# Substitutions in a minibinder against Burkholderia cepacia DsbA

The binder covered a largely hydrophobic patch beside the active-site cysteines of DsbA, the thiol:disulfide interchange protein of Burkholderia cepacia. Loops and helices contributed aromatic side chains to this surface, with charged residues around its rim.

Target sequence: SPAAPASGKDFEVMKSPQPVSAPAGKVEVIEFFWYGCPHCYEFEPTIEAWVKKQGNNIDFKRVPVAFRDDFLPHSKLFYAVSALGISEKVTPAIFNAIHKQKNYLLTPQAQADFLATQGVDKKKFMDAYNSFSVQGEVNQSAKLLKDYAIDGVPTVVVQGKYKTGPAYTNSIPGTAQVLDFLVKQVQDKKL

Starting binder, 65 residues: MTNEEKIEIIEKRIEEIAEKYPVKTEEDEDKAQEEVDELKDEFGKDEELRLVIIFLASVVLHPLR

Folding the sequences together gives this model.
């Protein structure tokens, strides 16, 4: 059988661990991602299936990344659809629009028009997009990017301390296996 | 021309830039940026097209990890 995932190879131990906010008994798992990233697009089906498989074992959340201010509309898109409670439902369509349909969703009007084809009311979307709450979440995401020292996406952080992702493992299925390992080790209090 | 037709042109131009400057040297990056800037001069009065140029340059010429 294959060797167990190794620190410094398949995952990294963060030098500055971050606070964990998951409910008792759940392992916190955060994916840092960007809708425009081709590697995030390729990873999406795998991380989605993995999260569903883990179920109540984990408290999963996503943090959008904008390495350039020009891409902040993608971060606002994420928080707007999250505020409407539909992020999980529309995420595959958003990735397909950008990467398959060449609809890059770089303006709020383009986003509203696209989401209308997905059954989302344009006014409700625009109100969420322009809300102070979404702006605050975008500002906080920039702070998280810095605090977690994220320099590439997709990156998955387990329990505020263990970073992994396809760039670490060189394998999308292998990343899911590393995540299984990390969650189990945290649950068993071995990490 | 429609914005959709202009975007197709921009896509082809960015792909050509990537083929012309495939090495990640500072000189190649500077030359690629000059050609991207020419696209911005040509199409970038339209904000949507300017954003598309910036997006494609980021993901095609300078891919994230």
């Amino acid at each position: 059988s294959p060797a167990a995932p190794a620190s410094g190879k398949d995952f990294e131990v963060m030098k500055s661990p971050q606070p964990v906010s998951a409910p008792a008994g759940k392992v916190e798992v955060i994916e840092f991602f960007w809708y425009g990233c081709p590697h995030c697009y390729e990873f999406e089906p795998t991380i989605e299936a993995w999260v569903k498989k883990q179920g109540n074992n984990i408290d999963f959340k996503r943090v959008p990344v904008a390495f350039r201010d020009d891409f902040l509309p993608h971060s606002k898109l994420f928080y707007a659809v999250s505020a409407l409670g539909i992020s999980e439902k529309v995420t595959p369509a958003i990735f397909n629009a950008i990467h398959k349909q060449k609809n890059y969703l770089l303006t709020p009007q383009a986003q509203a028009d696209f989401l209308a084809t997905q059954g989302v009311d344009k006014k409700k979307f625009m109100d969420a997009y322009n809300s102070f709450s979404v702006q605050g979440e975008v500002n906080q995401s920039a702070k998280l990017l810095k605090d977690y020292a994220i320099d590439g996406v997709p990156t998955v952080v387990v329990q505020g301390k263990y970073k992994t992702g396809p760039a670490y493992t060189n394998s999308i299925p292998g990343t899911a296996q590393v995540l299984d390992f990390l969650v189990k080790q945290v649950q068993d209090k071995k990490l | 021309m429609t914005n959709e037709e202009k975007i197709e042109i921009i896509e082809k131009r960015i792909e050509e830039i990537a083929e012309k400057y495939p090495v990640k040297t500072e000189e190649d990056e500077d030359k690629a940026q000059e050609e991207v800037d020419e696209l911005k001069d040509e199409f970038g009065k339209d904000e949507e097209l300017r954003l598309v140029i910036i997006f494609l340059a980021s993901v095609v010429l300078h891919p994230l990890r």

The binder's third helix lay across target Trp34, Phe71, Tyr104 and Leu106, while its first helix reached target Lys102. All structures and changes in binding described here came from computational prediction rather than experiment. Each mutant was compared with the template, the best design up to that point.

## 1. Ser58Gln + Leu64Phe

Binder Ser58 touched target Phe71, and Leu64, in the binder's tail, lay against target Trp34 and Phe67. The pair was predicted to make little difference and was not kept. Gln58 added target Trp34, and Phe64 reached target Cys37 and Val153, without evident benefit.

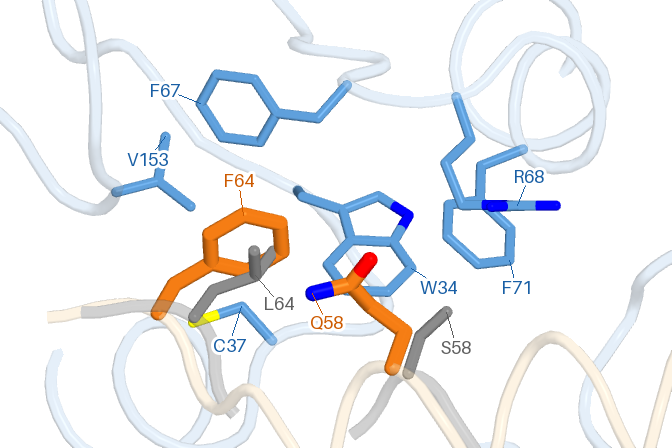
Leu64Phe and Ser58Gln near target Trp34, Phe67 and Phe71, with old side chains gray, new ones orange and target residues blue. Each close-up shows one of several predicted models, with close polar atoms joined by dashes; the description keeps to bonds found in a majority of the models.

## 2. Leu51Lys + Ile54Thr

On the third helix, Leu51 rested on target Leu106, and Ile54 on target Asp70 and Phe71. The predicted loss was large. Lys51 only grazed the target, Thr54 shifted to target Arg68, and binder Phe55 and Leu56 lost hydrophobic contacts. Together, the polar replacements probably loosened the helix's fit.

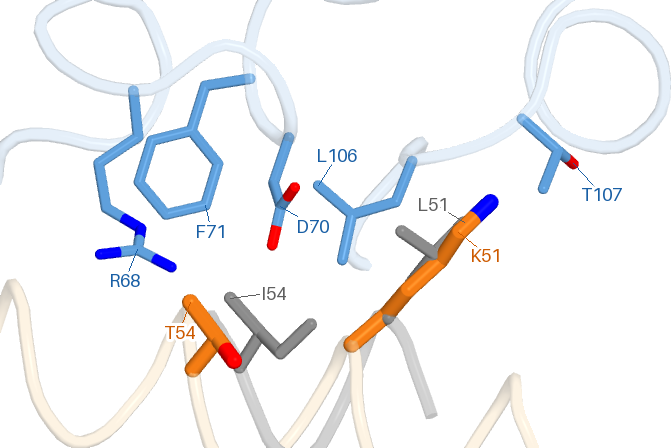
Ile54Thr and Leu51Lys near target Arg68, Phe71 and Leu106.

## 3. Leu64Ile

The tail leucine against target Trp34 and Phe67 became its isomer. A loss was predicted, with some doubt. Ile64 kept both partners and added target Gly152, but binder Ile54 left target Phe71, perhaps reflecting a small shift of the helix.

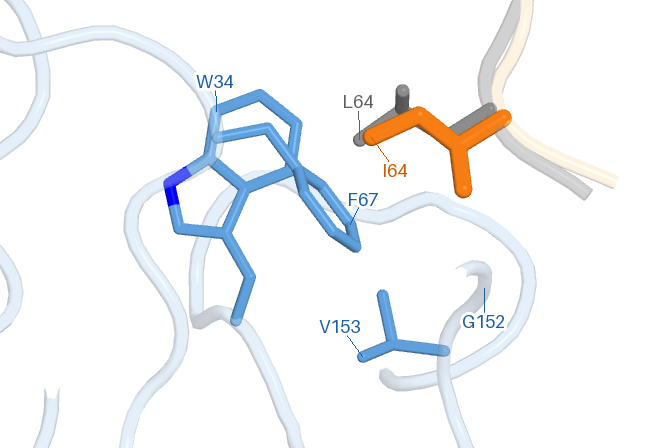
Leu64Ile beside target Trp34, Phe67 and Gly152.

## 4. Ile54Arg + Phe55Arg + Leu64Trp

Binder Phe55 sat among target Trp34, Gly36, Phe71, Tyr104 and Leu106, with Ile54 sharing Phe71 and Leu64 sharing Trp34. This mutant was expected to hurt badly. Arg54 formed a salt bridge with target Asp70 but approached the like-charged Arg68. Arg55 hydrogen-bonded to target His99 and the Gly36 backbone while losing Leu106, and Trp64 scarcely met the target. The polar bonds probably could not repay the cost of putting charge into a hydrophobic site.

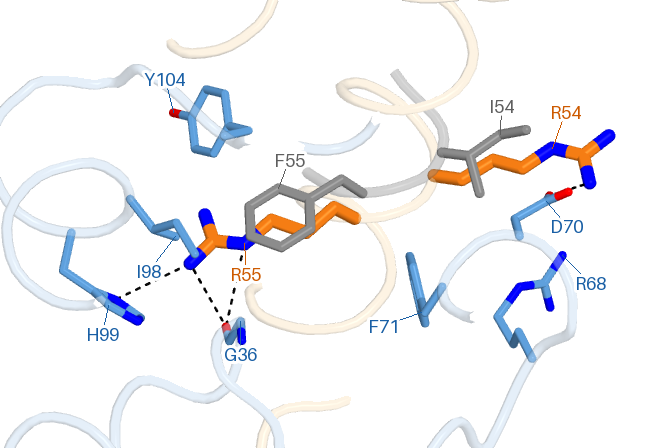
Phe55Arg and Ile54Arg among target Gly36, Arg68, Asp70 and His99.

## 5. Ala57Met + Leu64Tyr + Arg65Phe

Ala57 had no lasting partner, Leu64 touched target Trp34 and Phe67, and Arg65 touched target Asp151 and Gly152. Predicted binding hardly moved, and the template stayed. Met57 and Tyr64 made only glancing contact, but Phe65 took over the leucine's partners, suggesting an even trade.

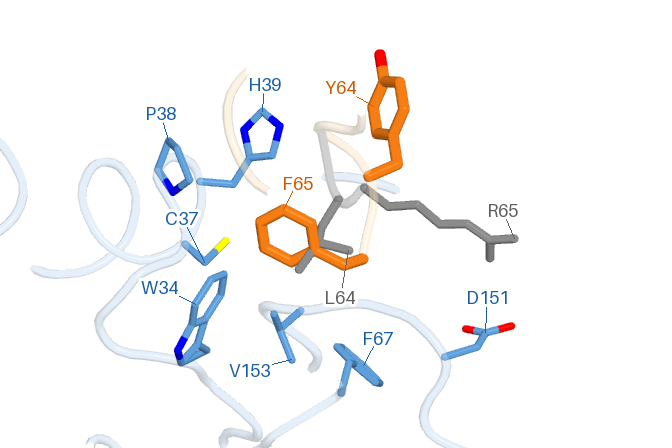
Arg65Phe and Leu64Tyr near target Trp34, His39 and Phe67, with the old binder laid onto the new pose.

## 6. Leu64Val

This substitution shortened the side chain lying on target Trp34 and Phe67. It gave a predicted loss, although Val64 retained both neighbors. The contacts did not explain this, but valine and isoleucine both branch next to the backbone, which may suit this position poorly.

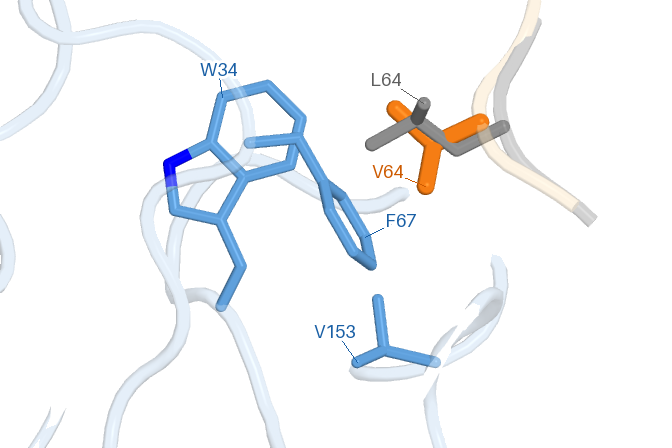
Leu64Val beside target Trp34 and Phe67.

## 7. Glu19Lys + Ser58Phe

Binder Glu19 made no regular contact, and Ser58 reached only target Phe71. The pair was expected to help and became the template. Lys19 remained off the interface, whereas Phe58 spread across target Trp34, Phe67, Arg68 and Phe71. Aromatic packing seemed the likelier cause, though neither substitution was made alone.

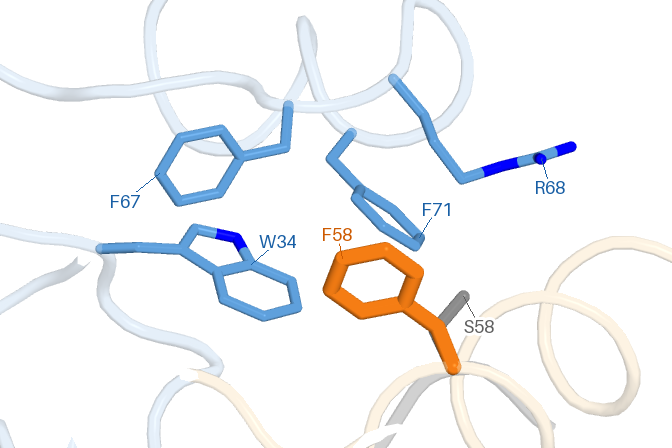
Ser58Phe among target Trp34, Phe67, Arg68 and Phe71.

## 8. Lys40Leu + Val52Ile + Pro63Gly

Of these residues, only Val52 consistently touched the target, at Tyr104. A slight predicted gain carried all three substitutions into the template. Ile52 stayed on that tyrosine, while binder Glu48 gained target Thr107 and binder Leu51 gained target Asp70. The helix may have settled more closely, but no single substitution could be credited.

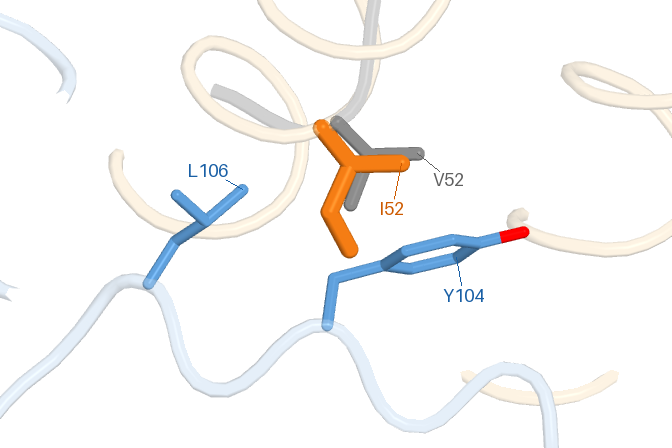
Val52Ile beside target Tyr104 and Leu106.

## 9. Glu15Lys + Phe58Asn + Gly63Tyr

Binder Glu15 and Gly63 lacked stable partners, while Phe58 covered target Trp34, Phe67, Arg68 and Phe71. The result was a predicted loss. Asn58 held only Phe71, and Tyr63 found target Cys37 and Pro38. That addition apparently did not offset the packing lost along the helix.

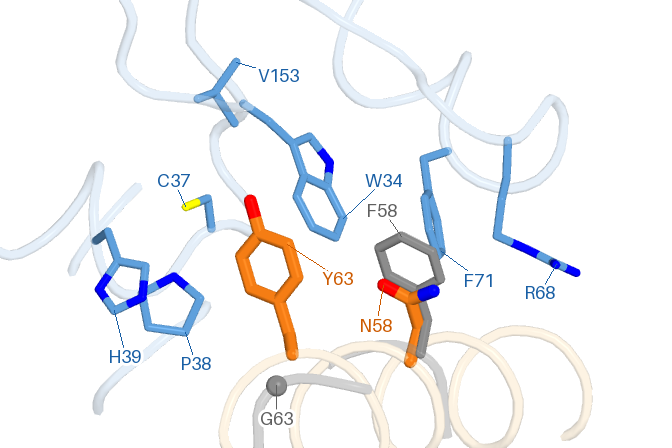
Phe58Asn and Gly63Tyr near target Cys37, Pro38 and Phe71.

## 10. Leu51Asn + Phe55Ile

Leu51 spanned target Asp70 and Leu106, and Phe55 occupied the aromatic center of the patch. Replacing both was expected to hurt greatly. The binder could not be placed reliably, so new contacts could not be read. As with mutants 2 and 4, the loss of well-fitted hydrophobic side chains was a plausible cause.

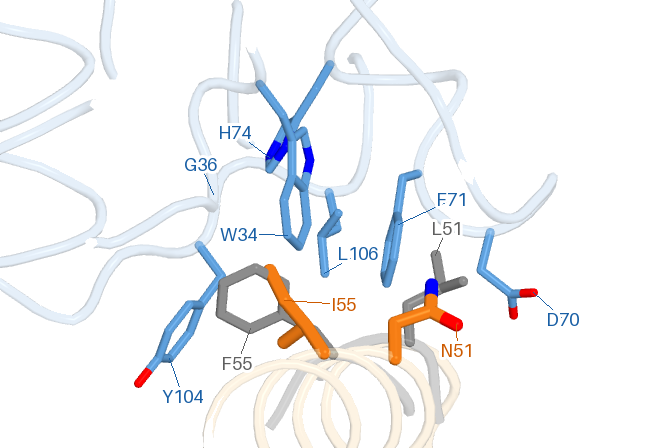
Phe55Ile and Leu51Asn with target Trp34, Phe71, Tyr104 and Leu106.

## 11. Ile54Asn + Val59Ser

Ile54 touched target Arg68, Asp70 and Phe71, and Val59 leaned on target Trp34 and Pro38. A loss was predicted. Asn54 retained only Arg68, and Ser59 exchanged its packing for a hydrogen bond to the backbone of target Gly36. That bond was probably worth less than the nonpolar contact surrendered.

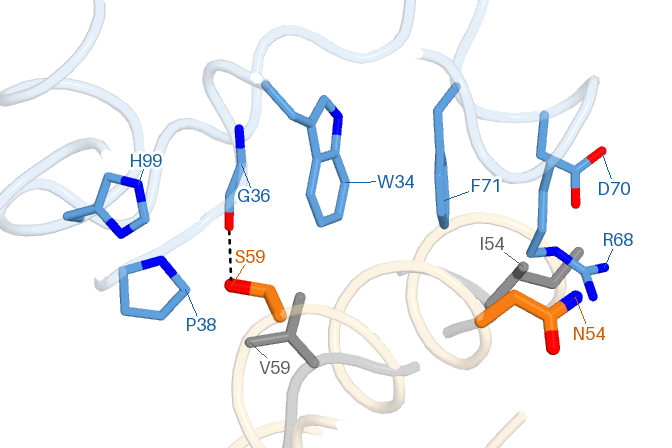
Ile54Asn and Val59Ser near target Gly36, Pro38, Arg68 and Phe71.

## 12. Ile52Val + Phe58Asp

Ile52 lay on target Tyr104, and Phe58 on the target's aromatic cluster and Arg68. The combination was expected to hurt. Val52 kept the tyrosine, while Asp58 formed a salt bridge with Arg68 but lost target Trp34 and Phe67. Reduced packing at either position could have contributed.

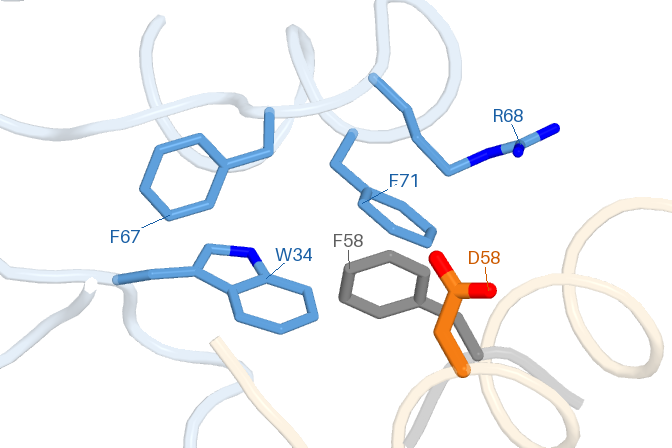
Phe58Asp among target Trp34, Phe67, Arg68 and Phe71.

## 13. Glu15Leu + Phe58Met

Glu15 had no steady partner, and Phe58 met target Trp34, Phe67, Arg68 and Phe71. This mutant brought a predicted loss. Leu15 stayed off the target, and Met58 kept only Trp34 and Phe71. A flexible chain may have filled the site less well than a ring, although an effect of Leu15 could not be excluded.

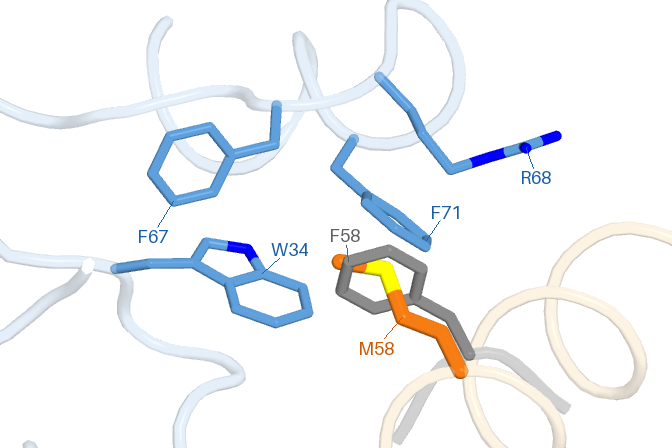
Phe58Met near target Trp34, Phe67 and Phe71.

## 14. Phe58Gln + Arg65Phe

Phe58 lay on the same cluster, while binder Arg65 had no persistent contact in this template. The prediction was essentially neutral, and neither substitution was kept. Gln58 touched target Arg68 and Phe71, Phe65 reached target Cys37, Pro38 and His39, and binder Leu64 moved onto target Phe67, Arg68 and Phe71. The tail may have compensated for the missing ring.

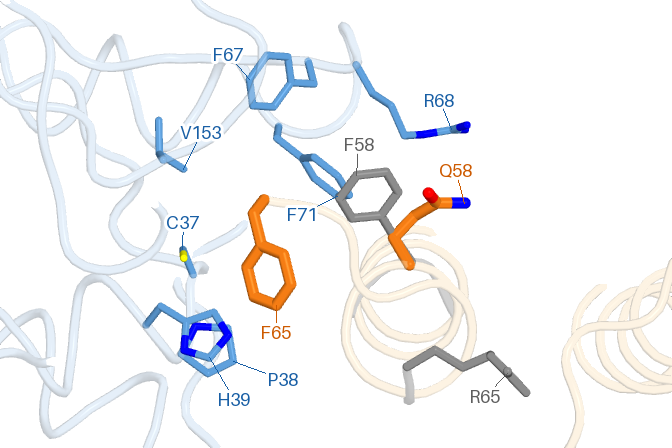
Phe58Gln and Arg65Phe near target Pro38, His39, Arg68 and Phe71.

## 15. Phe58Ser + Val59Ile

Binder Phe58 and Val59 shared target Trp34, with the valine also touching target Pro38. No appreciable change was predicted, so the template stood. Ser58 held only target Phe71, and Ile59 kept the valine's partners. The larger Ile59 may have compensated, as may binder Leu64, which settled onto target Phe67 and Phe71.

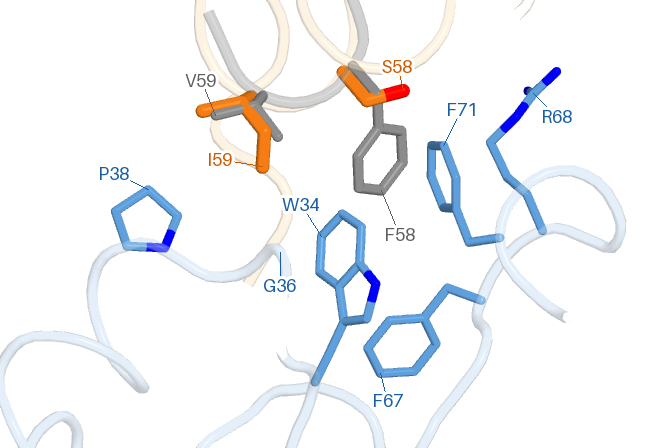
Phe58Ser and Val59Ile near target Trp34, Pro38 and Phe71.

## 16. Leu51Met

Leu51, against target Asp70 and Leu106, was changed alone. Methionine was expected to hurt. It kept Leu106 but traded Asp70 for target Pro73, and binder Ile54 lost target Arg68. Leucine's shape therefore seemed to matter beyond its hydrophobicity.

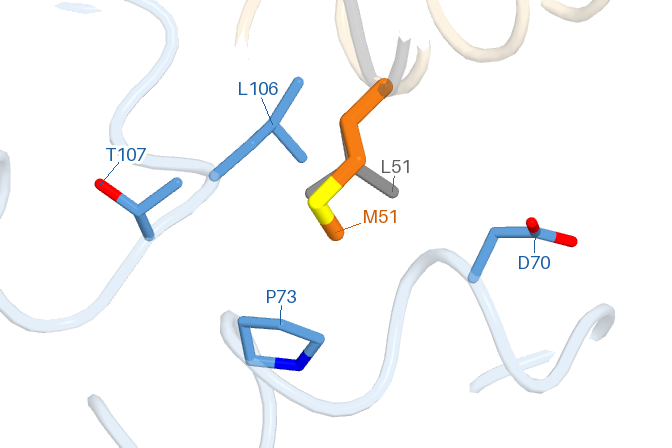
Leu51Met beside target Asp70, Pro73 and Leu106.

## 17. Glu11Leu

On the first helix, Glu11 made a salt bridge with target Lys102 and a hydrogen bond to target Tyr104. Leucine gave a slight predicted gain and entered the template. Leu11 lay against Lys102, which binder Glu8 now also touched. Exposed polar bonds often contribute little, and covering the lysine's aliphatic stem may have been worth marginally more.

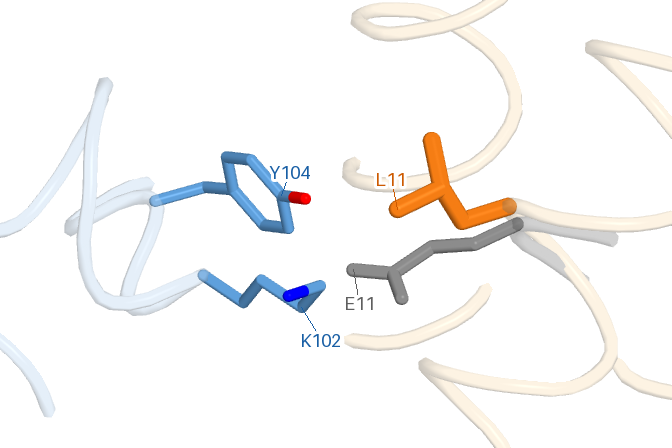
Glu11Leu beside target Lys102 and Tyr104.

## 18. Phe58Asp

In this template, Phe58 touched target Trp34, Arg68 and Phe71. Aspartate left predicted binding about level and was not kept. Asp58 touched only Phe71, so the contacts did not explain the tolerance. The ring appeared dispensable here, which cautioned against blaming Asp58 alone for mutant 12.

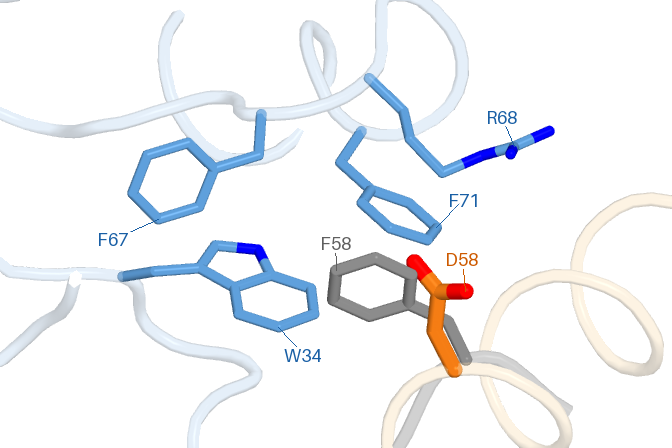
Phe58Asp near target Trp34, Arg68 and Phe71.

## What the target wants from a binder

The best design was mutant 17, carrying Glu11Leu + Glu19Lys + Lys40Leu + Val52Ile + Ser58Phe + Pro63Gly. It showed a large predicted gain over the start, with a confidently modelled interface.

Final sequence: MTNEEKIEIILKRIEEIAKKYPVKTEEDEDKAQEEVDELLDEFGKDEELRLIIIFLAFVVLHGLR

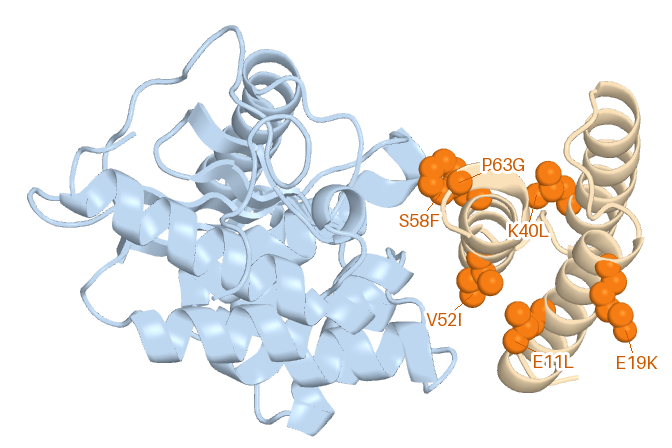
The final complex, with the target pale blue, the binder pale orange and side chains that differ from the start as orange spheres.

The predictions favored a hydrophobic helix face centered on binder Phe55, seated among target Trp34, Phe71, Tyr104 and Leu106. Around it they favored branched aliphatic side chains: Leu51 on target Leu106, Ile54 on target Phe71, Ile52 and Leu56 on target Tyr104, and valine or perhaps isoleucine at 59 on target Trp34 and Pro38. At the rim, binder Leu11 was slightly preferred beside target Lys102, with binder Glu8 supplying a salt bridge. Phenylalanine suited binder position 58, though its value depended on the surrounding sequence.

The predictions argued against polar or charged residues at binder positions 51, 54, 55 and 59, even where these made new polar bonds, although that evidence came from combined substitutions. They also disfavored methionine at 51 and, in the starting design, valine and probably isoleucine at 64. Extra aromatic bulk in the tail brought no net predicted gain.